# Reading an Antibody Interface: Substitutions Against a DUF2249 Domain

The target is a DUF2249 domain-containing protein from *Aquabacterium* sp.; DUF marks a domain of unknown function. The binder is an antibody Fv, with a heavy chain (HC) and a light chain (LC). Residues are numbered sequentially along each chain.

Target sequence: MSELSTGGLLDVRHLRPHERHAVILASFDALAEGQAIEVVSDHQPVALYHQFASIRRDQFRWESVECGPQVWRVRIQRQDGSFA

Starting design, HC then LC: VH: QVQLQQSDAELVKPGASVKISCKASGYTFTSKVIHWAKQKPEQGLEWIGYINTGNGNTKYNEKFKGKATLTADKSSSTAYMQLNSLTSEDSAVYFCKRKDGPHWGQGTTLTVSS VL: DIQMTQSPASLSVSVGETVTITCRASENIDYNLAWYQQKQGKSPQLLVYAARSLEDGVPSRFSGSGSGTQYSLKINSLQSEDFGSYYCQHYYNYPLTFGGGTRLEIK

Structure prediction before any mutation:
């Protein structure tokens, strides 16, 4: 079973662009080990991935659930088991 | 400076068990998970599993469940991997690695002689 | 399990050449890919994580690229210290798996 039960869905399409990453990071930082958020976006979240890779390195797993062209969904799980 | 110092090479008979150690220094031992990997002489790497050194939780590659047991001793800042029921297929170099960066142990060569 | 198919298995090249090593994942791994270098008798050393992020201290002649199921490591202007084996590894889900390796030899 996917561990979406505690972090929940975070639809950022209705947030101002400059607020999105901060809200996502805050939601991620509230997760316990194994918990996840699912982020729903109106564009491909490449910049978000590389932000996580930079500032939350080895603390997350990233899984694309839906890859556009209208909606992008990504599951971001708090996970300390990364090998990188 | 982060260091992972592994125990010396082992030569053992089939059917025996061995316990390989990985002593950590230069960081807070309980703050990072430790991964273990196997490398056979002419082959690539296989991931065995990890241990969360803070809470003792483990995750294993299904291939190694029952073969490997991962533990940690907070007081000595040392992670351990026990390998059971050894066969010639277990002959390999074994590495520990800290998550979060480039830090690998130097490797422990295990030879299971028939 | 996600299988990583690495190519070529070996290369024989000269100092100063540019080489590209590729990895194909059996399913999407969303940039969750690392590249390692391993010298004979030594432990692997991380070169690249997150598909394209260079580990601190790694020379800029190394670069990673790719997305989805297709990833590459490029070494520009190869130096004598670059010979050895190279491995890709995904960390998208468990189990973590490695490519079969690429042995880079002096021509």
């Amino acid at each position: 079973m996917s561990e979406l039960s505690t972090g929940g869905l975070l639809d950022v399409r209705h947030l101002r662009p400059h607020e999105r990453h901060a809200v996502i990071l805050a939601s991620f930082d509230a997760l316990a080990e194994g918990q996840a958020i699912e982020v729903v976006s109106d564009h491909q979240p490449v910049a978000l991935y590389h932000q996580f890779a930079s500032i939350r390195r080895d603390q997350f797993r990233w899984e694309s659930v839906e890859c556009g062209p209208q909606v992008w969904r990504v599951r971001i799980q708090r996970q300390d088991g990364s090998f990188a | 400076q982060v260091q992972l110092q592994q125990s010396d090479a082992e030569l053992v008979k089939p059917g025996a068990s061995v316990k390989i150690s990985c002593k950590a220094s230069g960081y807070t031992f309980t703050s990072k998970v430790i991964h273990w990997a196997k490398q056979k002489p002419e082959q690539g790497l296989e991931w065995i599993g990890y241990i969360n050194t803070g809470n003792g939780n483990t995750k294993y590659n299904e291939k190694f469940k029952g073969k490997a047991t991962l533990t940690a001793d907070k007081s000595s800042s040392t992670a351990y991997m026990q390998l059971n029921s050894l066969t010639s297929e277990d002959s390999a170099v074994y590495f520990c690695k800290r998550k979060d960066g480039p830090h690998w142990g130097q490797g422990t060569t295990l030879t299971v002689s028939s | 399990d996600i299988q990583m198919t690495q190519s070529p298995a070996s290369l024989s090249v000269s100092v100063g050449e540019t080489v590209t090593i590729t990895c194909r994942a059996s399913e999407n791994i969303d940039y969750n890919l690392a590249w390692y270098q391993q010298k004979q008798g030594k432990s692997p050393q991380l070169l690249v994580y997150a598909a394209r992020s260079l580990e601190d201290g790694v020379p800029s002649r190394f670069s990673g690229s790719g997305s989805g199921t297709q990833y590459s490591l490029k070494i520009n202007s190869l130096q004598s210290e670059d010979f050895g084996s190279y491995y890709c590894q995904h960390y998208y889900n468990y189990p973590l798996t490695f490519g079969g390796g690429t042995r880079l030899e002096i021509k």

All structures and binding changes here are a computational model's predictions; none were measured.

The target site combines a helical face (V46, Y49, H50, A53), a strand (R61, W62, E63, S64) and loops (Q44, P45, R57, D58 and Q79 to A84). It offers aromatic surface, positive charge at R57 and R61, negative charge at D58, D80 and E63, and exposed backbone around G81 to F83.

In the starting model, HC packed mainly around target D58 and G81 to F83, with the HC K97 side chain hydrogen-bonded to the F83 backbone. LC covered the helix and strand: LC D30 bonded to target S64, LC R52 to H50, and LC E55 formed a salt bridge with R57. Each mutant below was compared with the best design so far. Try to guess each result from the chemistry before reading on.

## LC N32Y/E55Q

Both substitutions were in LC. In CDR-L1, N32 made only slight contact with target Y49 and W62. In CDR-L2, E55 held its salt bridge with target R57.

The mutant was predicted to impair binding severely, and the starting design was kept. The model did not place either new side chain confidently. Glutamine is uncharged, so it cannot replace the salt bridge, but the pair leaves open which substitution did the damage.

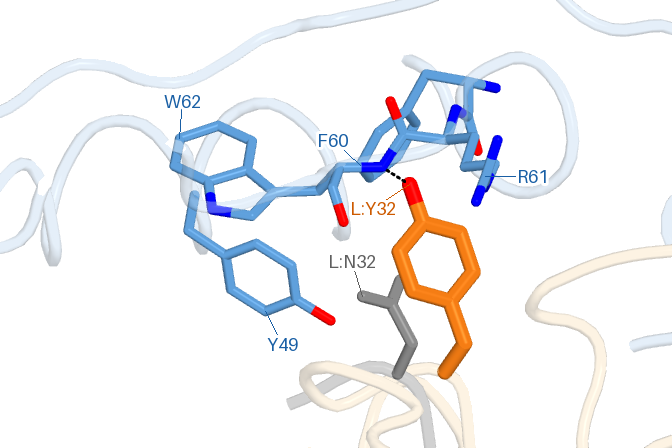
LC N32Y near target Y49, F60, R61 and W62, with the old side chain in gray, the new one in orange and the target in blue. These views use one predicted model apiece and draw its polar contacts as dashes; a bond that most other predictions lack is treated as absent in the text.

## LC Y91D

LC Y91, in CDR-L3, packed against target A84. This substitution exchanged a large aromatic ring for a small, negatively charged side chain.

The mutant ranked lower than the best design so far and was set aside. Aspartate's position was uncertain in the model, so no replacement contact can be named. Loss of the ring's packing surface is a plausible reason.

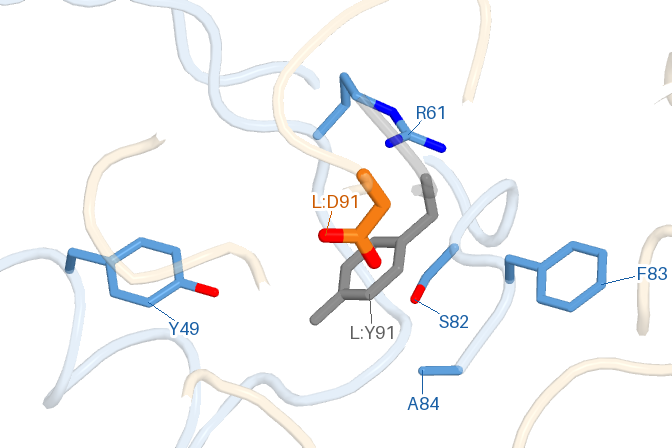
LC Y91D with target Y49, R61, S82, F83 and A84.

## HC D100G

HC D100, in CDR-H3, packed on target D58 and made a hydrogen bond to it through its own backbone. Its acidic side chain also sat close to that like-charged residue. Glycine removed the side chain altogether.

The modelled interaction was essentially unchanged, so the substitution was not carried forward. G100 formed a backbone-to-backbone hydrogen bond with target F83. Elsewhere, LC Y92 gained a bond to the S64 backbone while HC H35 lost one to the S82 backbone. Relief from the like charge may have offset the lost packing.

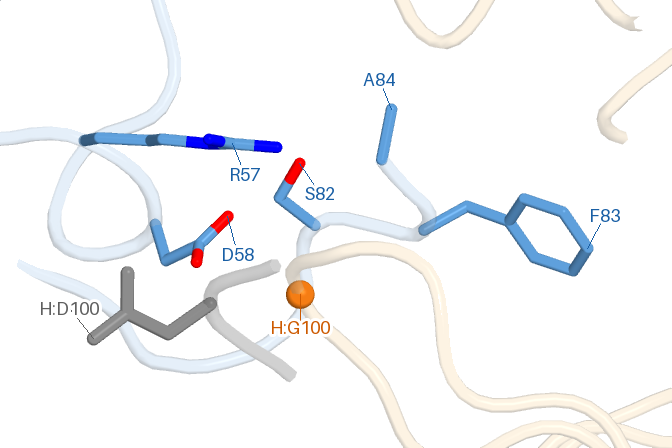
HC D100G with target R57, D58, S82, F83 and A84.

## HC K99S

Also in CDR-H3, HC K99 packed on target D58, and its side chain hydrogen-bonded to the D58 backbone. Serine is shorter and uncharged.

This mutant ranked better, and HC S99 was carried forward. The new serine packed on target G81. Yet contacts were lost elsewhere: the HC H35 bond to the S82 backbone, HC Y50 packing on G81, and the HC D100 backbone bond to D58. The listed contacts therefore do not explain the predicted gain.

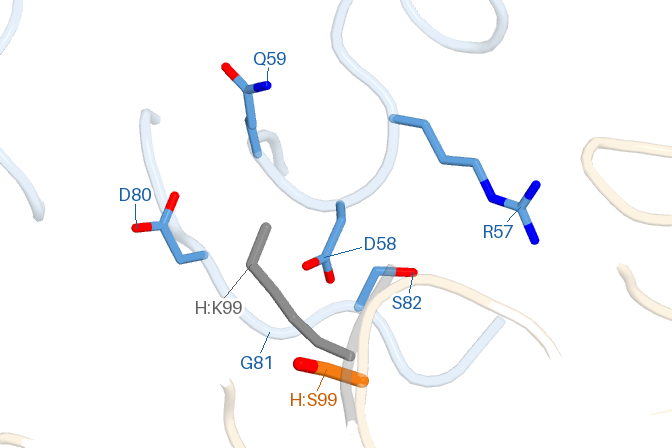
HC K99S with target R57, D58, Q59, D80, G81 and S82.

## LC Y31W

LC Y31, in CDR-L1, packed on target V46, Y49 and H50 along the helix, and its backbone hydrogen-bonded to Y49. Tryptophan kept the aromatic character but enlarged the surface.

The modelled interaction became much stronger, and LC W31 joined the best design so far. Tryptophan kept all of those contacts and added packing on target Q44. HC K32 also gained a salt bridge with target D58, while HC H35 lost its bond to the G81 backbone. The wider aromatic surface probably suits this patch, though the gain at D58 may contribute.

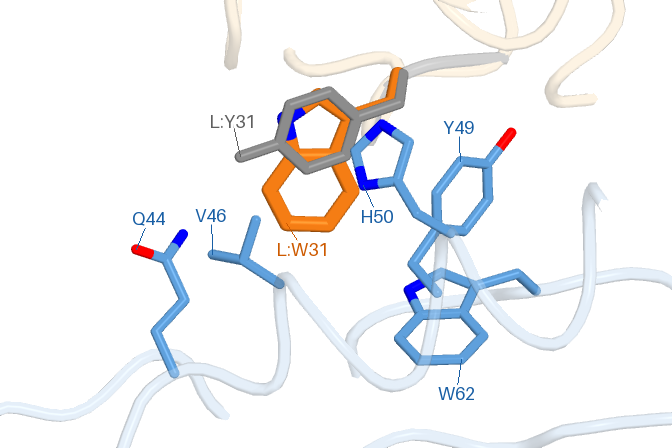
LC Y31W with target Q44, V46, Y49, H50 and W62.

## HC D100G/LC Y91D

Two earlier substitutions now came together, in a design already carrying HC S99 and LC W31. HC D100 now had a salt bridge with target R57 and a backbone-to-backbone bond with F83, but still sat close to like-charged D58. LC Y91 packed on target F83.

Together they were predicted to improve binding, and both were carried forward. HC G100 made a backbone-to-backbone bond with target S82. LC D91 formed a salt bridge with R61, a backbone hydrogen bond to the same residue, and a side-chain bond to the F83 backbone. HC V33, H35 and W47 gained contacts with D80, G81 and F83 respectively; LC Y36 lost a bond to the A84 backbone. The new charge pairing with R61 is a likely contributor, but this mutant cannot divide the credit.

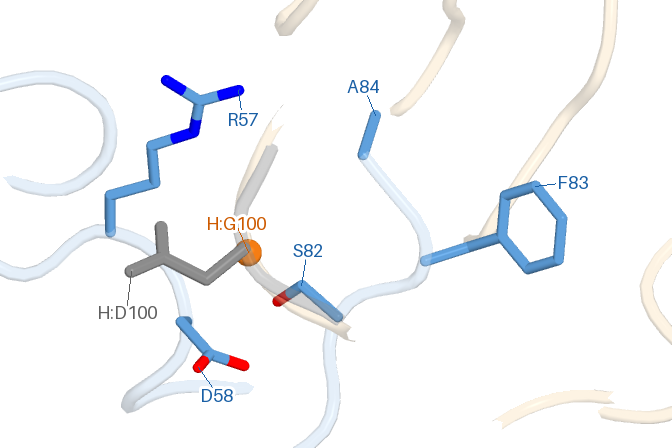
The HC D100G part of the pair, with target R57, D58, S82, F83 and A84.

## LC Y92I

LC Y92, in CDR-L3, packed on target E63. Its side chain hydrogen-bonded to the S64 backbone, and its own backbone bonded to R61. Isoleucine is greasy and lacks both the ring and the hydroxyl.

The mutant ranked worse, so tyrosine stayed. Isoleucine kept only slight contact with target R61 and W62. A side chain that cannot hydrogen-bond seems a poor match for this polar stretch of strand.

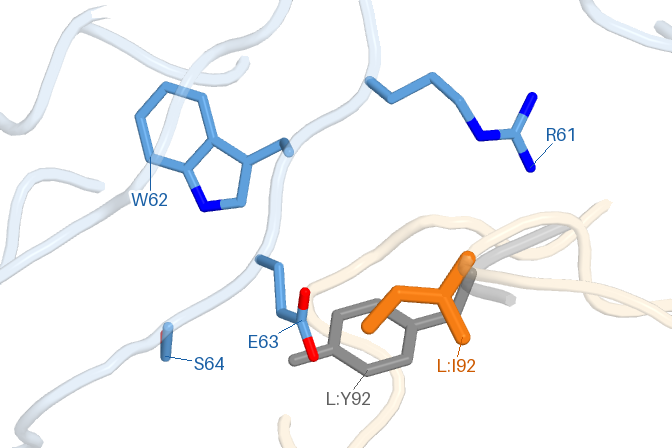
LC Y92I with target R61, W62, E63 and S64.

## LC N32R/L96P

LC N32 now hydrogen-bonded to target Y49 and packed against it. LC L96, in CDR-L3, packed on target F83. Arginine brought length and positive charge to the first position; proline brought a smaller, rigid residue to the second.

The predicted interaction weakened greatly, and neither substitution was kept. R32 still packed on Y49 and reached the F60 backbone and S82, but its charge lay close to target R61. P96 held no lasting contact with the target. Charge repulsion and lost greasy packing are both plausible causes, and the pair does not separate them.

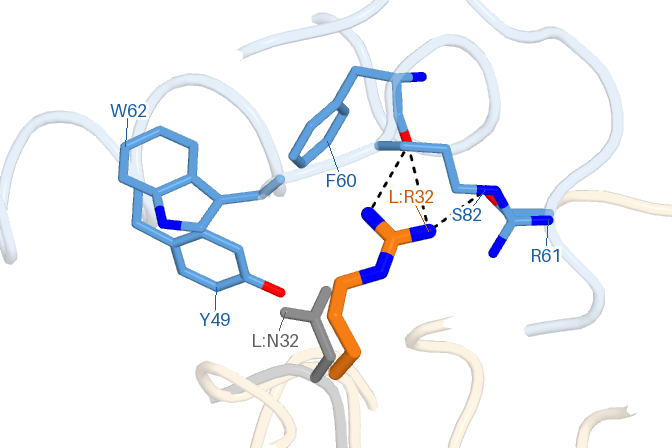
LC N32R with target Y49, F60, R61, W62 and S82.

## LC N28R/Y92F

LC N28, in CDR-L1, lay at the edge of the interface with only slight contact to target S64. LC Y92 still had its packing on E63 and its two hydrogen bonds, to R61 and the S64 backbone. Phenylalanine differs from tyrosine only by lacking the hydroxyl.

This mutant ranked lower, and the best design so far stood. R28 gained a side-chain bond to the S64 backbone. F92 kept the E63 packing and the backbone bond to R61 but lost its own bond to S64. The missing hydroxyl may matter, though the arginine could also have contributed.

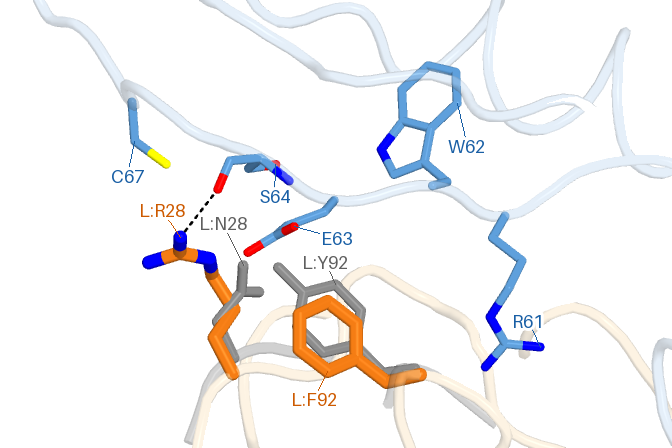
LC Y92F and N28R with target R61, W62, E63, S64 and C67.

## HC G100D

This substitution restored the original aspartate at HC 100, leaving LC D91 in place. The glycine's contact was a backbone-to-backbone bond with target S82.

The reversal was predicted to impair binding, so glycine remained. Aspartate kept the S82 bond and regained both its salt bridge with target R57 and its packing on D58, but HC V33 lost its packing on D80. The acid again sat near like-charged D58, which may have outweighed the contact with R57.

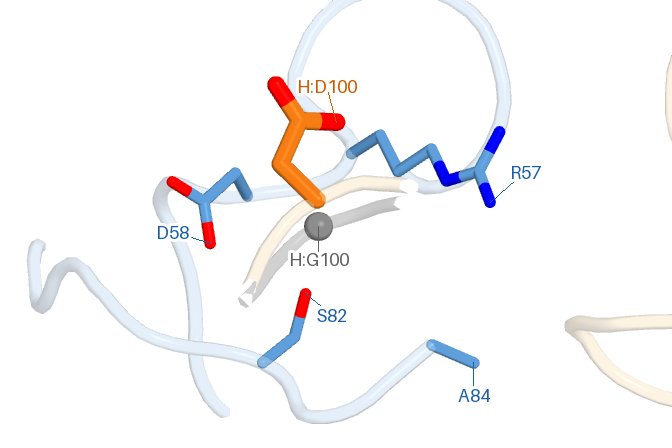
HC G100D with target R57, D58, S82 and A84.

## HC G100Q/LC D91G

HC G100 offered its backbone bond to target S82, while LC D91 supplied the salt bridge with R61 and the side-chain bond to the F83 backbone. Glutamine added an uncharged side chain at the first site; glycine removed one at the second.

The mutant ranked far worse, and both original residues were retained. Q100 packed on target D58 and Q59 and made a backbone bond to D58. G91 kept only its backbone bond to R61. HC K32 and S99 lost their contacts with D58, and HC V33 lost D80. Losing the acid opposite R61 is a likely factor, but the two effects remain entangled.

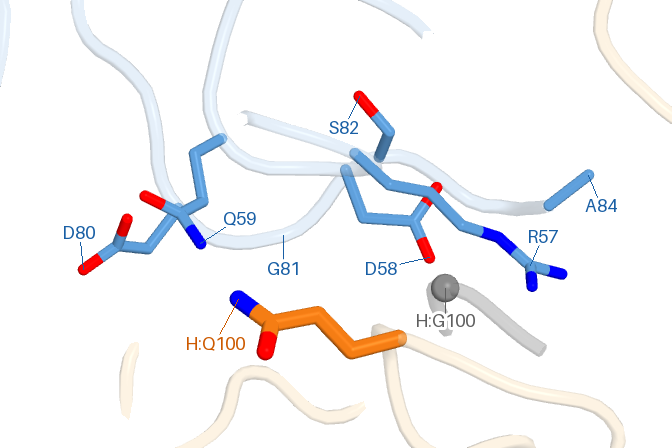
HC G100Q with target R57, D58, Q59, D80, G81, S82 and A84.

## LC Y94D

LC Y94, in CDR-L3, packed on target R61 and hydrogen-bonded to both R61 and Q79. Aspartate exchanged the ring for a short acid.

Binding was predicted to weaken, and tyrosine was kept. D94 did form a salt bridge with target R61, but the packing and the Q79 bond disappeared, as did the LC Y92 backbone bond to R61. With LC D91 already pairing with R61, a second acid may add too little to repay the lost aromatic contact.

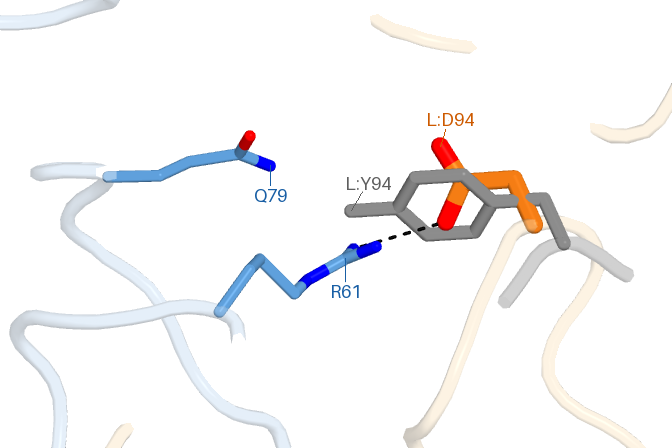
LC Y94D with target R61 and Q79.

## LC D91S

This single substitution tested LC D91, with its salt bridge to target R61, backbone bond to R61 and side-chain bond to the F83 backbone. Serine is small and polar but uncharged.

The mutant ranked far lower, and aspartate stayed. S91 held no lasting contact with the target, and LC Y94 lost its bond to R61. Loss of the negative charge opposite R61 is the likeliest reason.

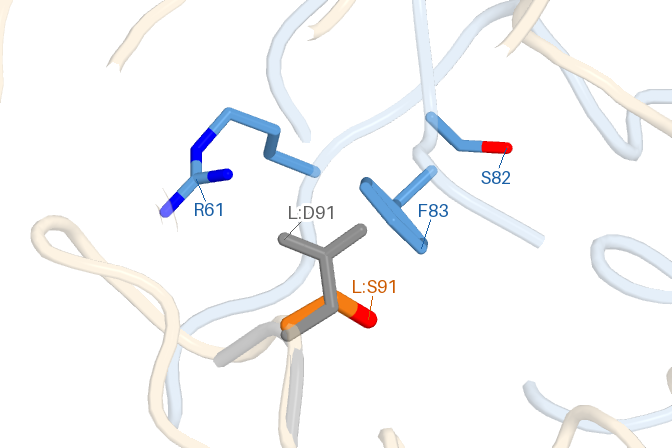
LC D91S with target R61, S82 and F83.

## LC N32M

LC N32 hydrogen-bonded to target Y49 and packed on it. Methionine is longer, flexible and greasy.

The modelled interaction became much weaker, so asparagine was retained. M32 packed on both Y49 and W62, but the hydrogen bond was gone. Extra greasy contact apparently did not compensate for losing a compact polar group.

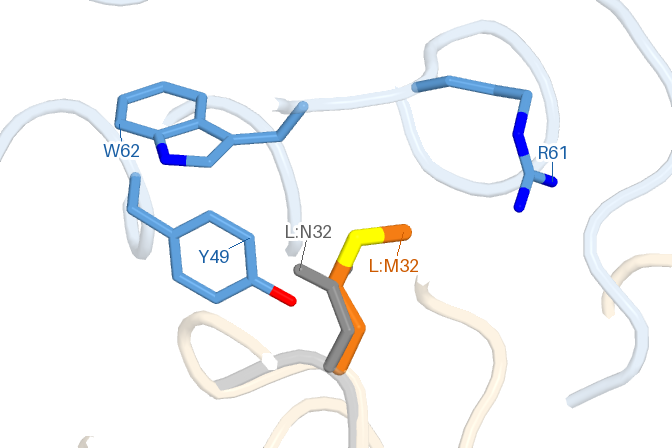
LC N32M with target Y49, R61 and W62.

## HC S99D

HC S99 hydrogen-bonded to target D58 and packed on G81. Aspartate is only a little larger, but negatively charged.

The mutant was predicted to impair binding badly, and serine was kept. D99 packed on target D58 and G81, yet placed like charge beside D58; HC V33 also lost its packing on D80. Repulsion between the two acids is a likely explanation.

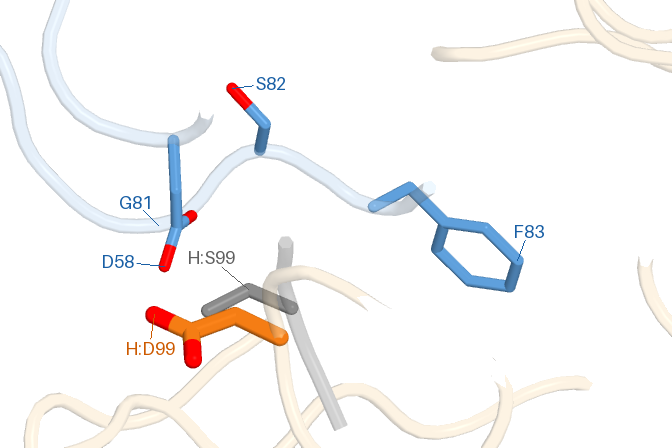
HC S99D with target D58, G81, S82 and F83.

## LC D91Y/Y92Q

LC D91 made its three contacts with target R61 and F83, and LC Y92 its contacts with R61, E63 and S64. The mutant restored tyrosine at 91 and put uncharged, non-aromatic glutamine at 92.

It ranked worse, and neither substitution was carried forward. Y91 kept a backbone bond to R61 and packed on A84, but the salt bridge was lost. Q92 touched R61, W62 and E63 only lightly. HC V33, LC L46 and LC Y94 also lost contacts. Both sites lost useful chemistry, so the blame cannot be assigned to one.

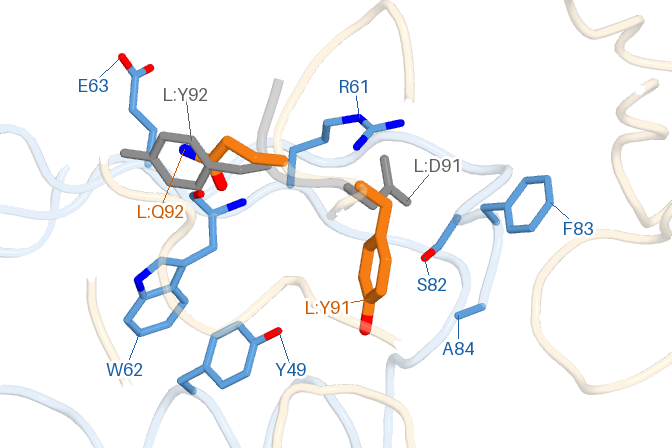
LC D91Y and Y92Q with target Y49, R61, W62, E63, S82, F83 and A84.

## The Overall Best Design

The overall best was the mutant that introduced HC D100G and LC Y91D together, on top of HC K99S and LC Y31W. It was predicted to bind far better than the starting design, and its modelled interface was confident.

Final design, HC then LC: VH: QVQLQQSDAELVKPGASVKISCKASGYTFTSKVIHWAKQKPEQGLEWIGYINTGNGNTKYNEKFKGKATLTADKSSSTAYMQLNSLTSEDSAVYFCKRSGGPHWGQGTTLTVSS VL: DIQMTQSPASLSVSVGETVTITCRASENIDWNLAWYQQKQGKSPQLLVYAARSLEDGVPSRFSGSGSGTQYSLKINSLQSEDFGSYYCQHDYNYPLTFGGGTRLEIK

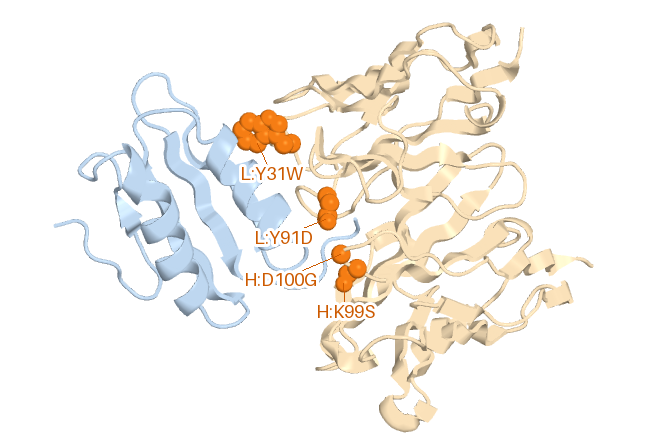
The whole final complex, with the target in pale blue, the binder in pale orange and the side chains that differ from the start as orange spheres.

## What This Target Wants from a Binder

The predictions favor a broad aromatic side chain at LC 31, where tryptophan covers target Q44, V46, Y49 and H50. Beside it, LC 32 favors compact, polar asparagine: methionine alone ranked far worse, and tyrosine and arginine did so in pairs.

Around target R61, the predictions favor an acid at LC 91 flanked by tyrosines at 92 and 94. The acid depends on its setting, however: it ranked worse in the starting design and better only later, alongside HC D100G. Once it was established, serine in its place was strongly unfavorable. At LC 92, the ring and hydroxyl together appear useful; at LC 94, an acid did not replace the tyrosine.

Near target D58, the predictions favor small HC residues: serine at 99 and glycine at 100. Avoid adding an acid at 99. At 100, aspartate was neutral at first but unfavorable in the final setting, while glutamine was tested only in a pair. HC K32 supplies a suitable positive charge for D58.

Other modelled contacts look worth preserving, though they were tested only in pairs or not at all: LC L96 packing on target F83, LC E55 paired with R57, and the HC K97 side-chain bond to the F83 backbone. The broad lesson is to match charge and shape locally, and to retest a substitution when its surroundings change.